Designing a minibinder against YbaQ

The target is YbaQ, a putative helix-turn-helix transcriptional regulator from bacteria.

Target sequence: MARLPTHRPPTHPGEILREEFLKPLGMTQRELASRIGVSYPRVNELVQGKRGMTPDTALRLARLFGTTPEFWLQGQLHWDLYHAMHSRKAKAIEKIKPLAVA

The site combines hydrophobic side chains from several helices with neighbouring loops that offer hydrogen-bonding groups. The binder has 79 residues and meets this surface mainly through its first two helices.

Starting binder sequence: MISLDFLELLVEEAERNVESAIGAIRMLADHKAKRSPDAFLEFAESVYSAFSKQDSAAAKRVLPELEKIYEEYIRSERQ

A model of the two together, with the target as the first chain:
């Protein structure tokens, strides 16, 4: 079941990675990039919240840290849903009528 | 300071794959313990509080493992 914070923005999955994994482990962004086989700019943009958590990156992080890839993707889902729900398109989305079921 | 969103992700992870959640918790607790007693205690207490609020099979698996981690830490401090 998805947990959606509707009144405050969630933490970006890149911030989760930096604050809850890299810092406690004493792992630099360059070391992370080397270990998961991606460029340093890709890691840097992710931890700054300038790049989203993709399935490819989630699979790589899951392999390294022993989580499921869904751990990372759920963080991205919370972020994306929050921003979609608070976007300029939110009123248009709210006008969609649910399909009648019975 | 431990993010509430991180703790929620750990709870969701345990519901999805309890062994993966336990493994991540242990890895992070071990590294926190190497940094300082305060870092370890903050992490362990925060995770324990998050799972104690859950009425789930996953929490029943995670909480005893956290207690084992506490006991191992206390034992290592006696050396």
């Amino acid at each position: 079941m998805a947990r959606l914070p509707t009144h405050r923005p969630p933490t970006h999955p890149g911030e989760i990675l930096r604050e809850e994994f890299l810092k406690p482990l004493g792992m630099t962004q360059r070391e992370l990039a080397s270990r998961i086989g991606v460029s340093y700019p890709r890691v840097n943009e992710l931890v700054q919240g300038k790049r989203g958590m993709t399935p490819d990156t989630a699979l790589r992080l899951a392999r390294l840290f022993g989580t499921t890839p869904e751990f990372w993707l759920q963080g991205q889902l919370h972020w994306d849903l929050y921003h979609a729900m608070h976007s300029r398109k939110a009123k248009a989305i709210e006008k969609i009528k649910p399909l009648a079921v019975a | 300071m431990i993010s509430l969103d991180f703790l929620e992700l750990l709870v969701e992870e345990a519901e999805r794959n309890v062994e993966s959640a336990i493994g991540a918790i242990r890895m992070l607790a071990d590294h926190k313990a190497k940094r300082s007693p305060d870092a370890f205690l903050e992490f362990a207490e925060s995770v324990y509080s998050a799972f104690s609020k859950q009425d789930s099979a996953a929490a029943k698996r995670v909480l005893p493992e956290l207690e084992k981690i506490y006991e191992e830490y206390i034992r290592s401090e006696r050396q």

All structures and binding outcomes here are computational estimates, and none has been measured. Each variant is built on, and compared with, the best design so far, called the working design.

The binder is first altered by H31A, and its predicted grip on the target tightens. In the second helix, His31 rests against the target's Leu25, whereas Ala31 touches both Leu25 and Pro24. A small nonpolar side chain may nestle more easily against this hydrophobic patch. H31A enters the working design.

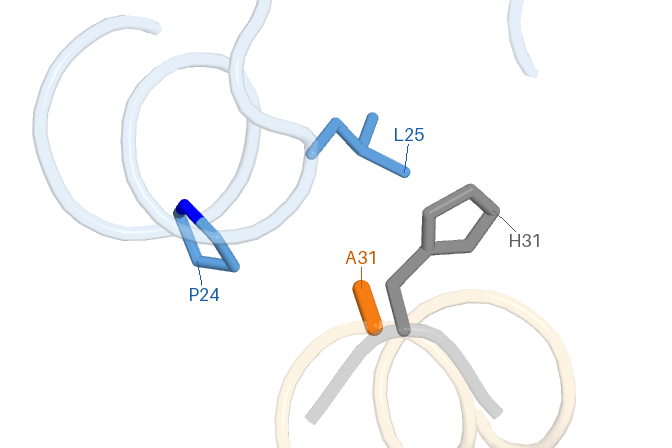
H31A beside the target's Pro24 and Leu25, with the old side chain gray, the new one orange and target residues blue. Only one of the repeated predictions is pictured each time, with dashes for its possible hydrogen bonds; the discussion ignores those that don't recur across predictions.

The short version for E13D: worse predicted binding. Glu13, in the first helix, hydrogen-bonds to the side chain and backbone of the target's Thr68 and packs against Thr68 and Phe71. Asp13 keeps all of this, so the contacts do not explain the decline, though a shorter side chain may reach with more strain. Glu13 stays.

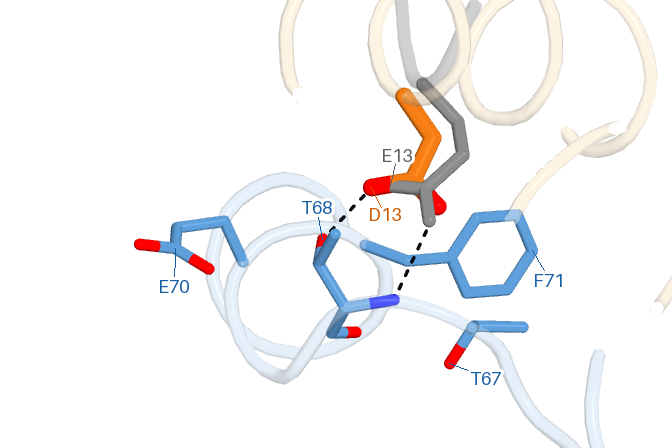
E13D near the target's Thr68 and Phe71.

The thing to know about S3R is that it should leave the modelled interaction about the same. Position 3, in the binder's opening loop, keeps its backbone hydrogen bond to the target's Glu20, and arginine adds a salt bridge to Glu15. Exposed charge pairs often gain little over contact with water, which may apply here. Ser3 stays.

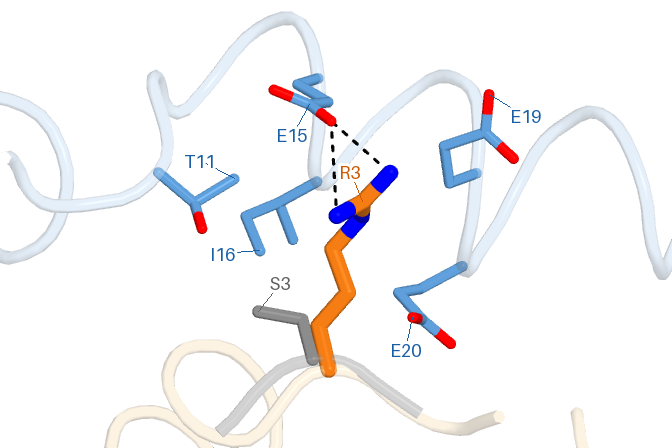
S3R near the target's Glu15 and Glu20.

Introduced together, D5K+S20T greatly impair predicted binding. Asp5, in the first helix, hydrogen-bonds to the backbone and side chain of the target's Thr11; Lys5 still touches Thr11 but bonds to His78 instead. In the second helix, Ser20 lies against the target's Thr67, while Thr20 only grazes Gly66 and Thr68. The binder's Asn17 also leaves Thr68. Either edit could be responsible, and neither is kept.

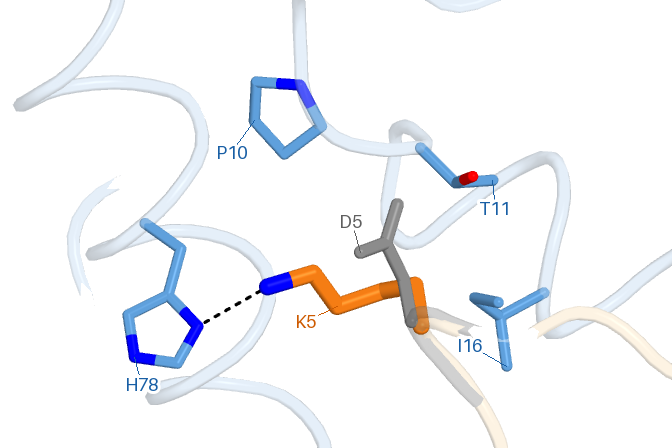
D5K near the target's Thr11 and His78.

With L9D, the binder's modelled grip loosens sharply. Leu9, in the first helix, covers the target's Phe71, Gln74 and Gly75, but Asp9 reaches only Phe71, and the binder's Asp5 slips off Pro10. Placing a charge against an aromatic surface probably costs hydration without replacing the lost packing. Leu9 stays.

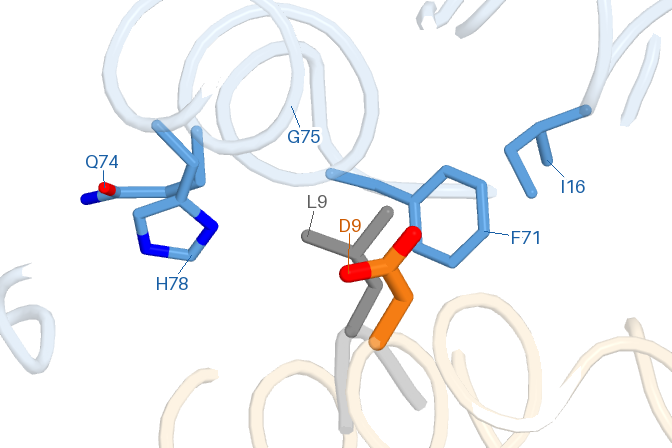
L9D near the target's Phe71, Gln74 and Gly75.

For E12D, the short version is little or no change in predicted binding. Glu12, in the first helix, just brushes the target's Gln74 and His78. Asp12 touches and hydrogen-bonds to Gln74, and the binder's Arg16 bonds there too. These bonds may simply replace ones to water, and the edit is dropped.

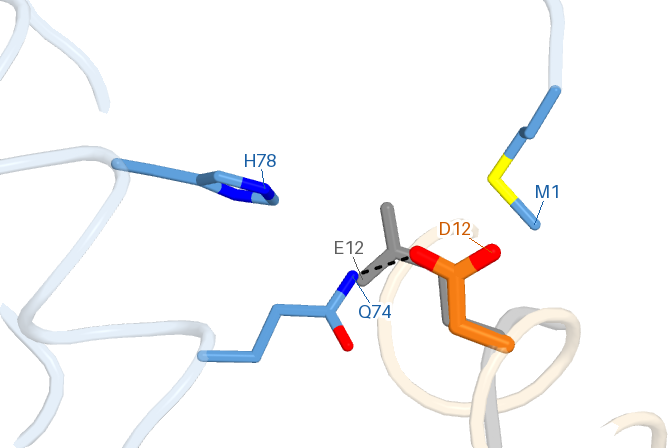
E12D near the target's Gln74 and His78.

What matters about D5L+S20M is that it greatly weakens the predicted interaction. No reliable bound arrangement emerges, so new contacts cannot be read. Leucine cannot make Asp5's side-chain hydrogen bond at the target's Thr11, and methionine adds bulk where Ser20 meets Thr67. Both are plausible costs, and the pair is discarded.

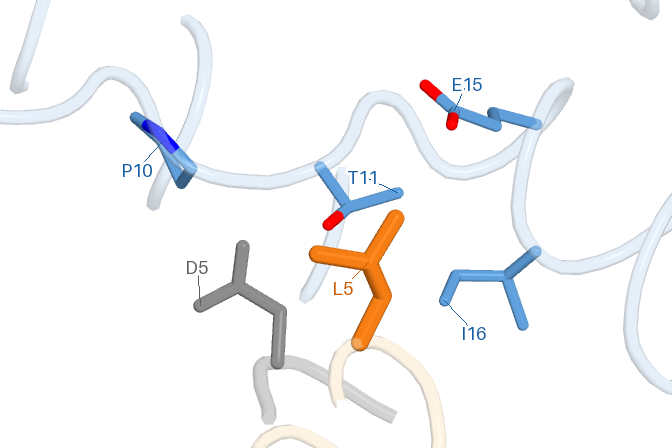
D5L near the target's Pro10 and Thr11.

In this binder, L4W+F6R severely impairs computed binding. Both positions lie in the first helix. Leu4 touches the target's own Leu4, while Trp4 finds no lasting partner. Phe6 sits among the target's Ile16, Glu20, Phe21 and Phe71. Arg6 forms salt bridges with Glu15 and Glu20 and a hydrogen bond to Thr11, but abandons the aromatic rings, and the binder's Ser3 loses its bond to Glu20. Polar contacts seem a poor exchange for this packing, although Trp4 may contribute. Neither edit stays.

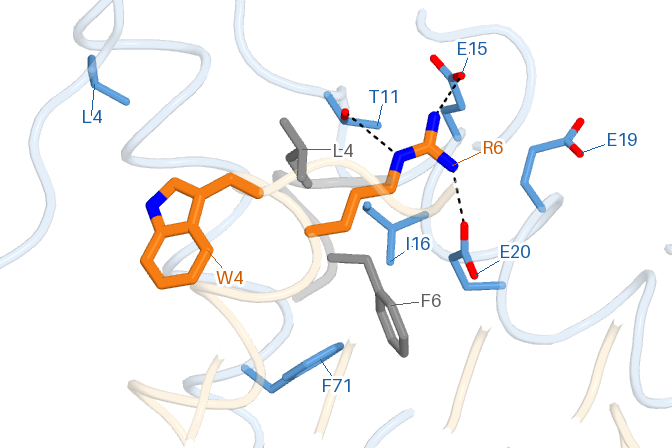
L4W+F6R near the target's Leu4, Glu15, Ile16, Glu20 and Phe71.

The binder is next altered by L9F+E13Q, and its predicted grip becomes far looser. The model cannot place this variant with confidence. Phenylalanine may crowd Leu9's space beside the target's Phe71 and Gly75, while glutamine removes the charge that faces Thr68. Their effects cannot be separated, and both are dropped.

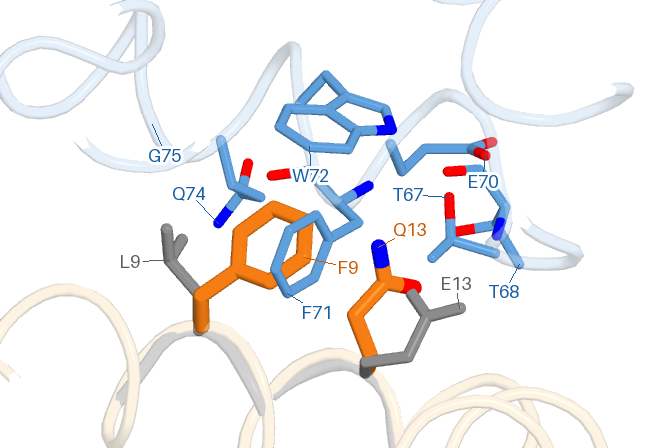
L9F+E13Q laid onto the earlier design's pose, near the target's Thr68, Phe71 and Gly75.

In brief, L4Y is expected to make little difference to binding. Like tryptophan, Tyr4 gives up the contact with the target's Leu4 and settles nowhere else. That contact therefore looks dispensable, which points toward F6R as the main cost in L4W+F6R. Leu4 stays.

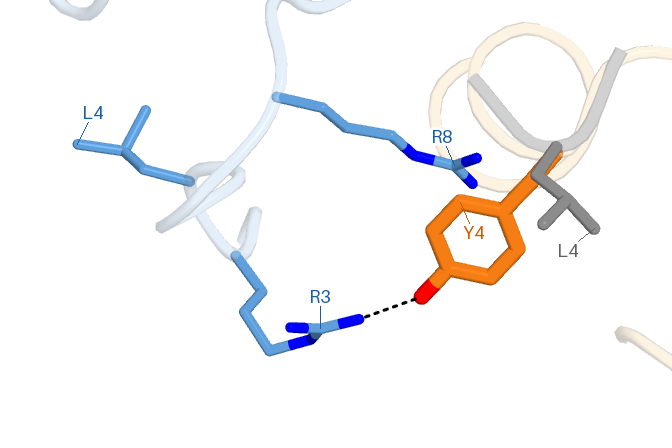
L4Y near the target's Leu4 and Arg8.

The point about R35E is that it leaves the predicted interaction essentially unchanged. Arg35, in the second helix, hydrogen-bonds to the backbone of the target's Lys23 and leans on Pro24, while Glu35 holds no stable contact. This edge of the interface apparently contributes little. Arg35 stays.

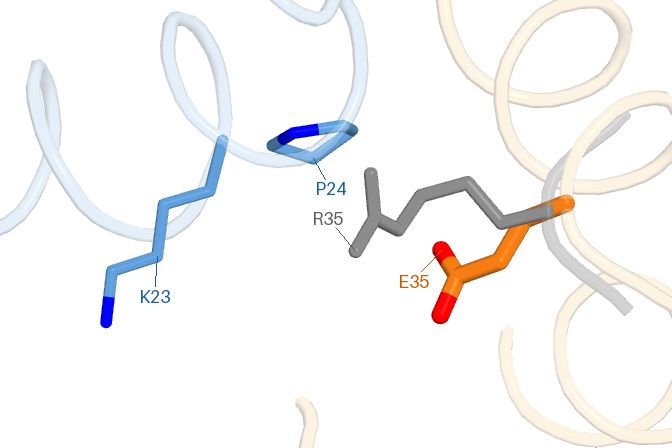
R35E near the target's Lys23 and Pro24.

When introduced, M1H+F6K strongly impairs modelled binding, and no dependable placement on the target is found. Met1, at the binder's tip, only skims the target's Glu20, whereas Phe6 is surrounded by Ile16, Glu20, Phe21 and Phe71. Putting a charge in place of that ring is the likelier cause, though it is not tested alone. The pair is discarded.

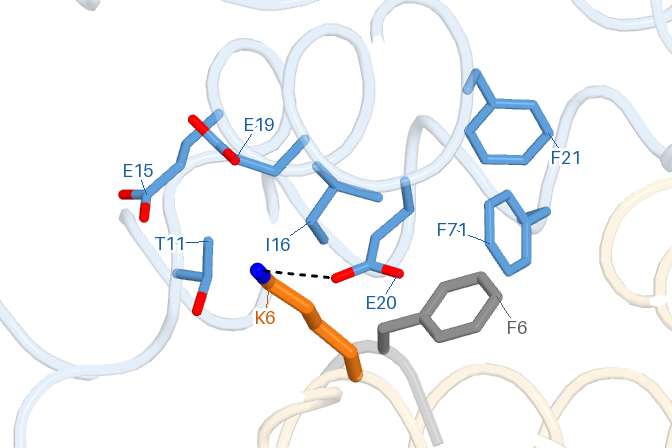
F6K near the target's Ile16, Glu20, Phe21 and Phe71.

Altered by D5T+K32H, the binder is predicted to grip more tightly. Thr5 keeps the hydrogen bond to the backbone of the target's Thr11, loses the one to its side chain, and trades packing on Pro10 for Ile16. His32, in the second helix, rests on Pro24 as Lys32 did, and the binder's Glu12 gains a bond to the target's His78. Threonine's hydroxyl and methyl may suit this mixed surface, but the credit cannot be divided. Both edits join H31A in the working design.

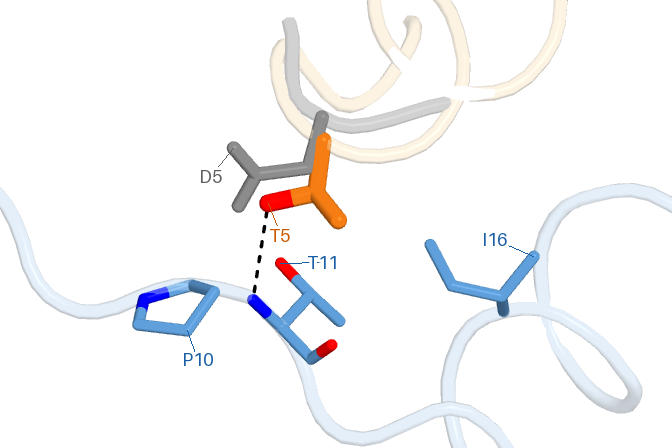
D5T near the target's Pro10, Thr11 and Ile16.

The short version for L4I+E13A: binding is predicted to weaken. Ile4 touches the target's Arg8, as Leu4 now does. Ala13 still meets Phe71 but cannot hydrogen-bond to Thr68, and the binder's Arg16 loses its bond there too. Elsewhere, the binder's Ser3 lets go of Thr11, Ser20 shifts from Thr67 to the Gly66 backbone, and Met27 gains Leu25. The loss at Thr68 is the likeliest cause, and neither edit is kept.

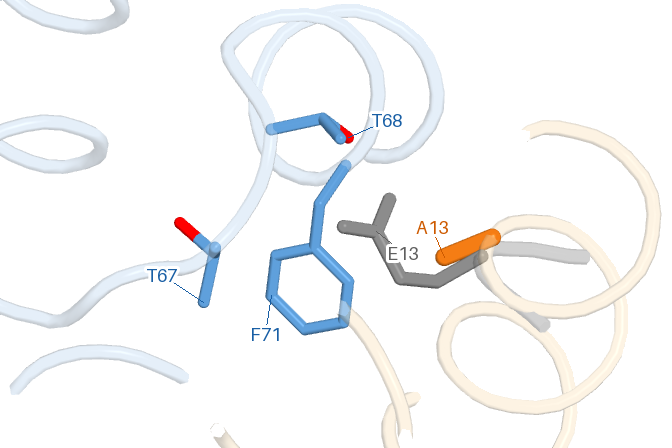
E13A near the target's Thr68 and Phe71.

The thing to know about E13V+R35E is that it markedly weakens the computed interaction. Val13 packs against the target's Thr68 and Phe71 without hydrogen bonding, and Glu35 leaves Pro24. The binder's Arg16 loses Thr68 and Glu70, while Ser20 loses Thr67. Since R35E alone made little difference earlier, suspicion falls on valine, which lacks the carboxylate and is also a poor helix former. Both edits are dropped.

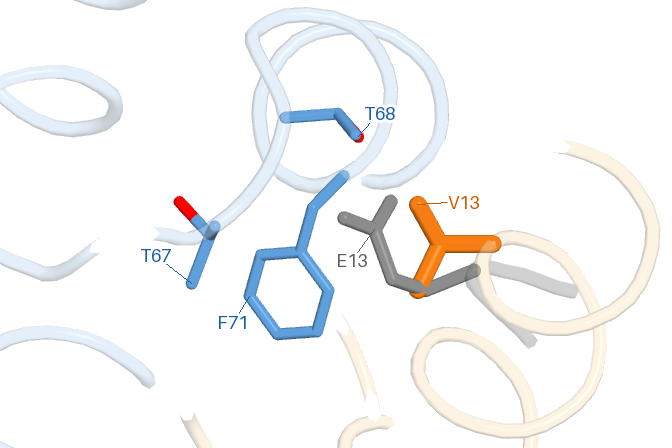
E13V near the target's Thr68 and Phe71.

Placed in this binder, S3I+L9Y greatly impairs predicted binding. Ser3 now hydrogen-bonds to the target's Thr11 and Glu20, but Ile3 hardly reaches Glu20. Tyr9 keeps Phe71 and Gly75 while exchanging Gln74 for Ile16. The binder's Thr5 moves its bond from the backbone of Thr11 to the side chain, and Glu12 loses His78. A bulky ring may displace the first helix, though isoleucine could share the blame. Neither edit stays.

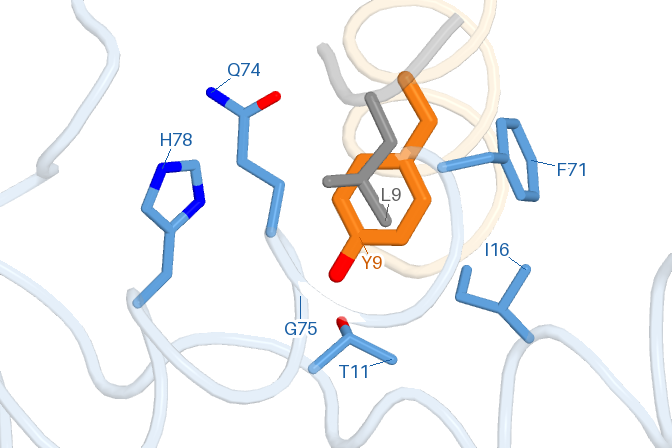
L9Y near the target's Ile16, Phe71, Gln74 and Gly75.

The binder is altered by L10M+A31W, and its modelled grip loosens. In the first helix, Met10 packs against the target's Phe71, which Leu10 only grazes. Trp31 adds Phe21 and Phe65 to Ala31's contacts with Pro24 and Leu25, but the binder's Ser20 loses Thr67. More contact need not mean better fit: the large ring may prop the second helix away, though methionine's share is unknown. The pair is discarded.

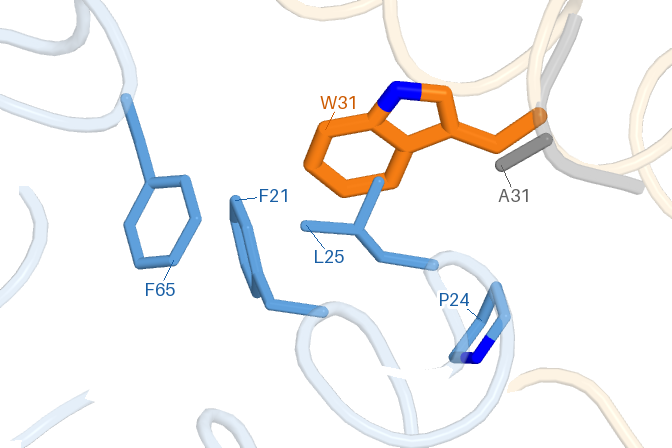
A31W near the target's Phe21, Pro24, Leu25 and Phe65.

For S20A, the short version is that predicted binding stays about the same. Ser20 rests against the target's Thr67, while Ala20 only brushes Gly66, Thr67 and Thr68. Neither the hydroxyl nor that packing appears essential, so lost Thr67 contact alone probably does not explain the earlier declines. Ser20 stays.

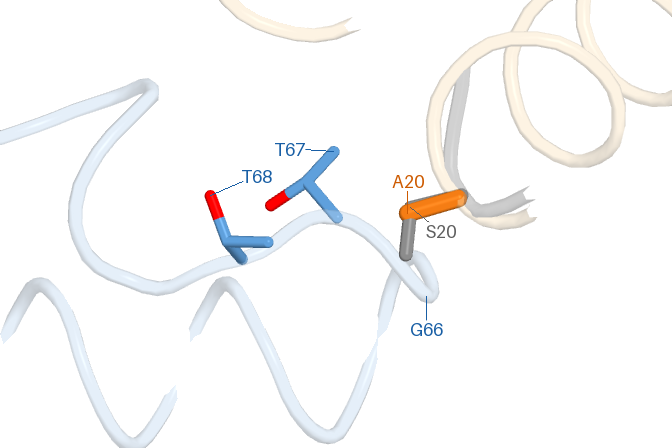
S20A near the target's Gly66, Thr67 and Thr68.

The best design overall carries D5T+H31A+K32H. It is predicted to bind far better than the starting binder, with a confidently modelled interface.

Final binder sequence: MISLTFLELLVEEAERNVESAIGAIRMLADAHAKRSPDAFLEFAESVYSAFSKQDSAAAKRVLPELEKIYEEYIRSERQ

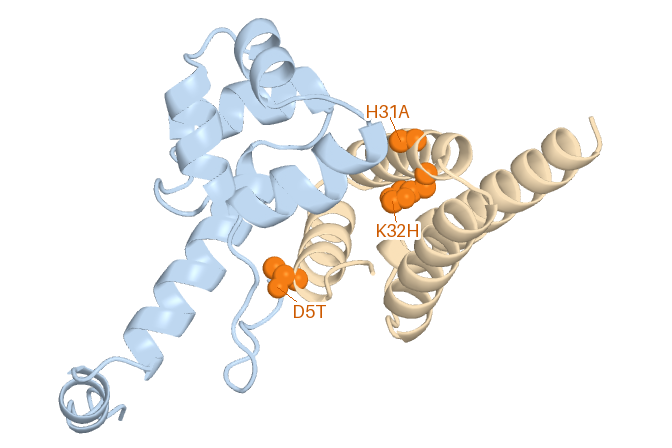
The final complex, with the target pale blue, the binder pale orange and side chains that differ from the start as orange spheres.

The predictions favor a hydrophobic centre on the binder's first helix: phenylalanine at position 6 against the target's Ile16, Phe21 and Phe71, and leucine at position 9 over Phe71 and Gly75. Variants with a charge at either position, or an aromatic ring at 9, fare much worse, although most also carry another edit. On either side, the models favor hydrogen bonds to the target's loops, with threonine at 5 meeting the Thr11 backbone and glutamate at 13 holding Thr68. Even aspartate falls short at 13.

Along the second helix, the predictions favor alanine at 31 beside the target's Pro24 and Leu25, near the binder's Met27 and Leu28, which pack on Phe21. Histidine at 32 is supported only together with Thr5. Larger side chains at 20 and 31 are best treated with caution. Positions 3, 4, 12 and 35 tolerate the single edits tried, but extra polar contacts at the rim bring no predicted gain by themselves.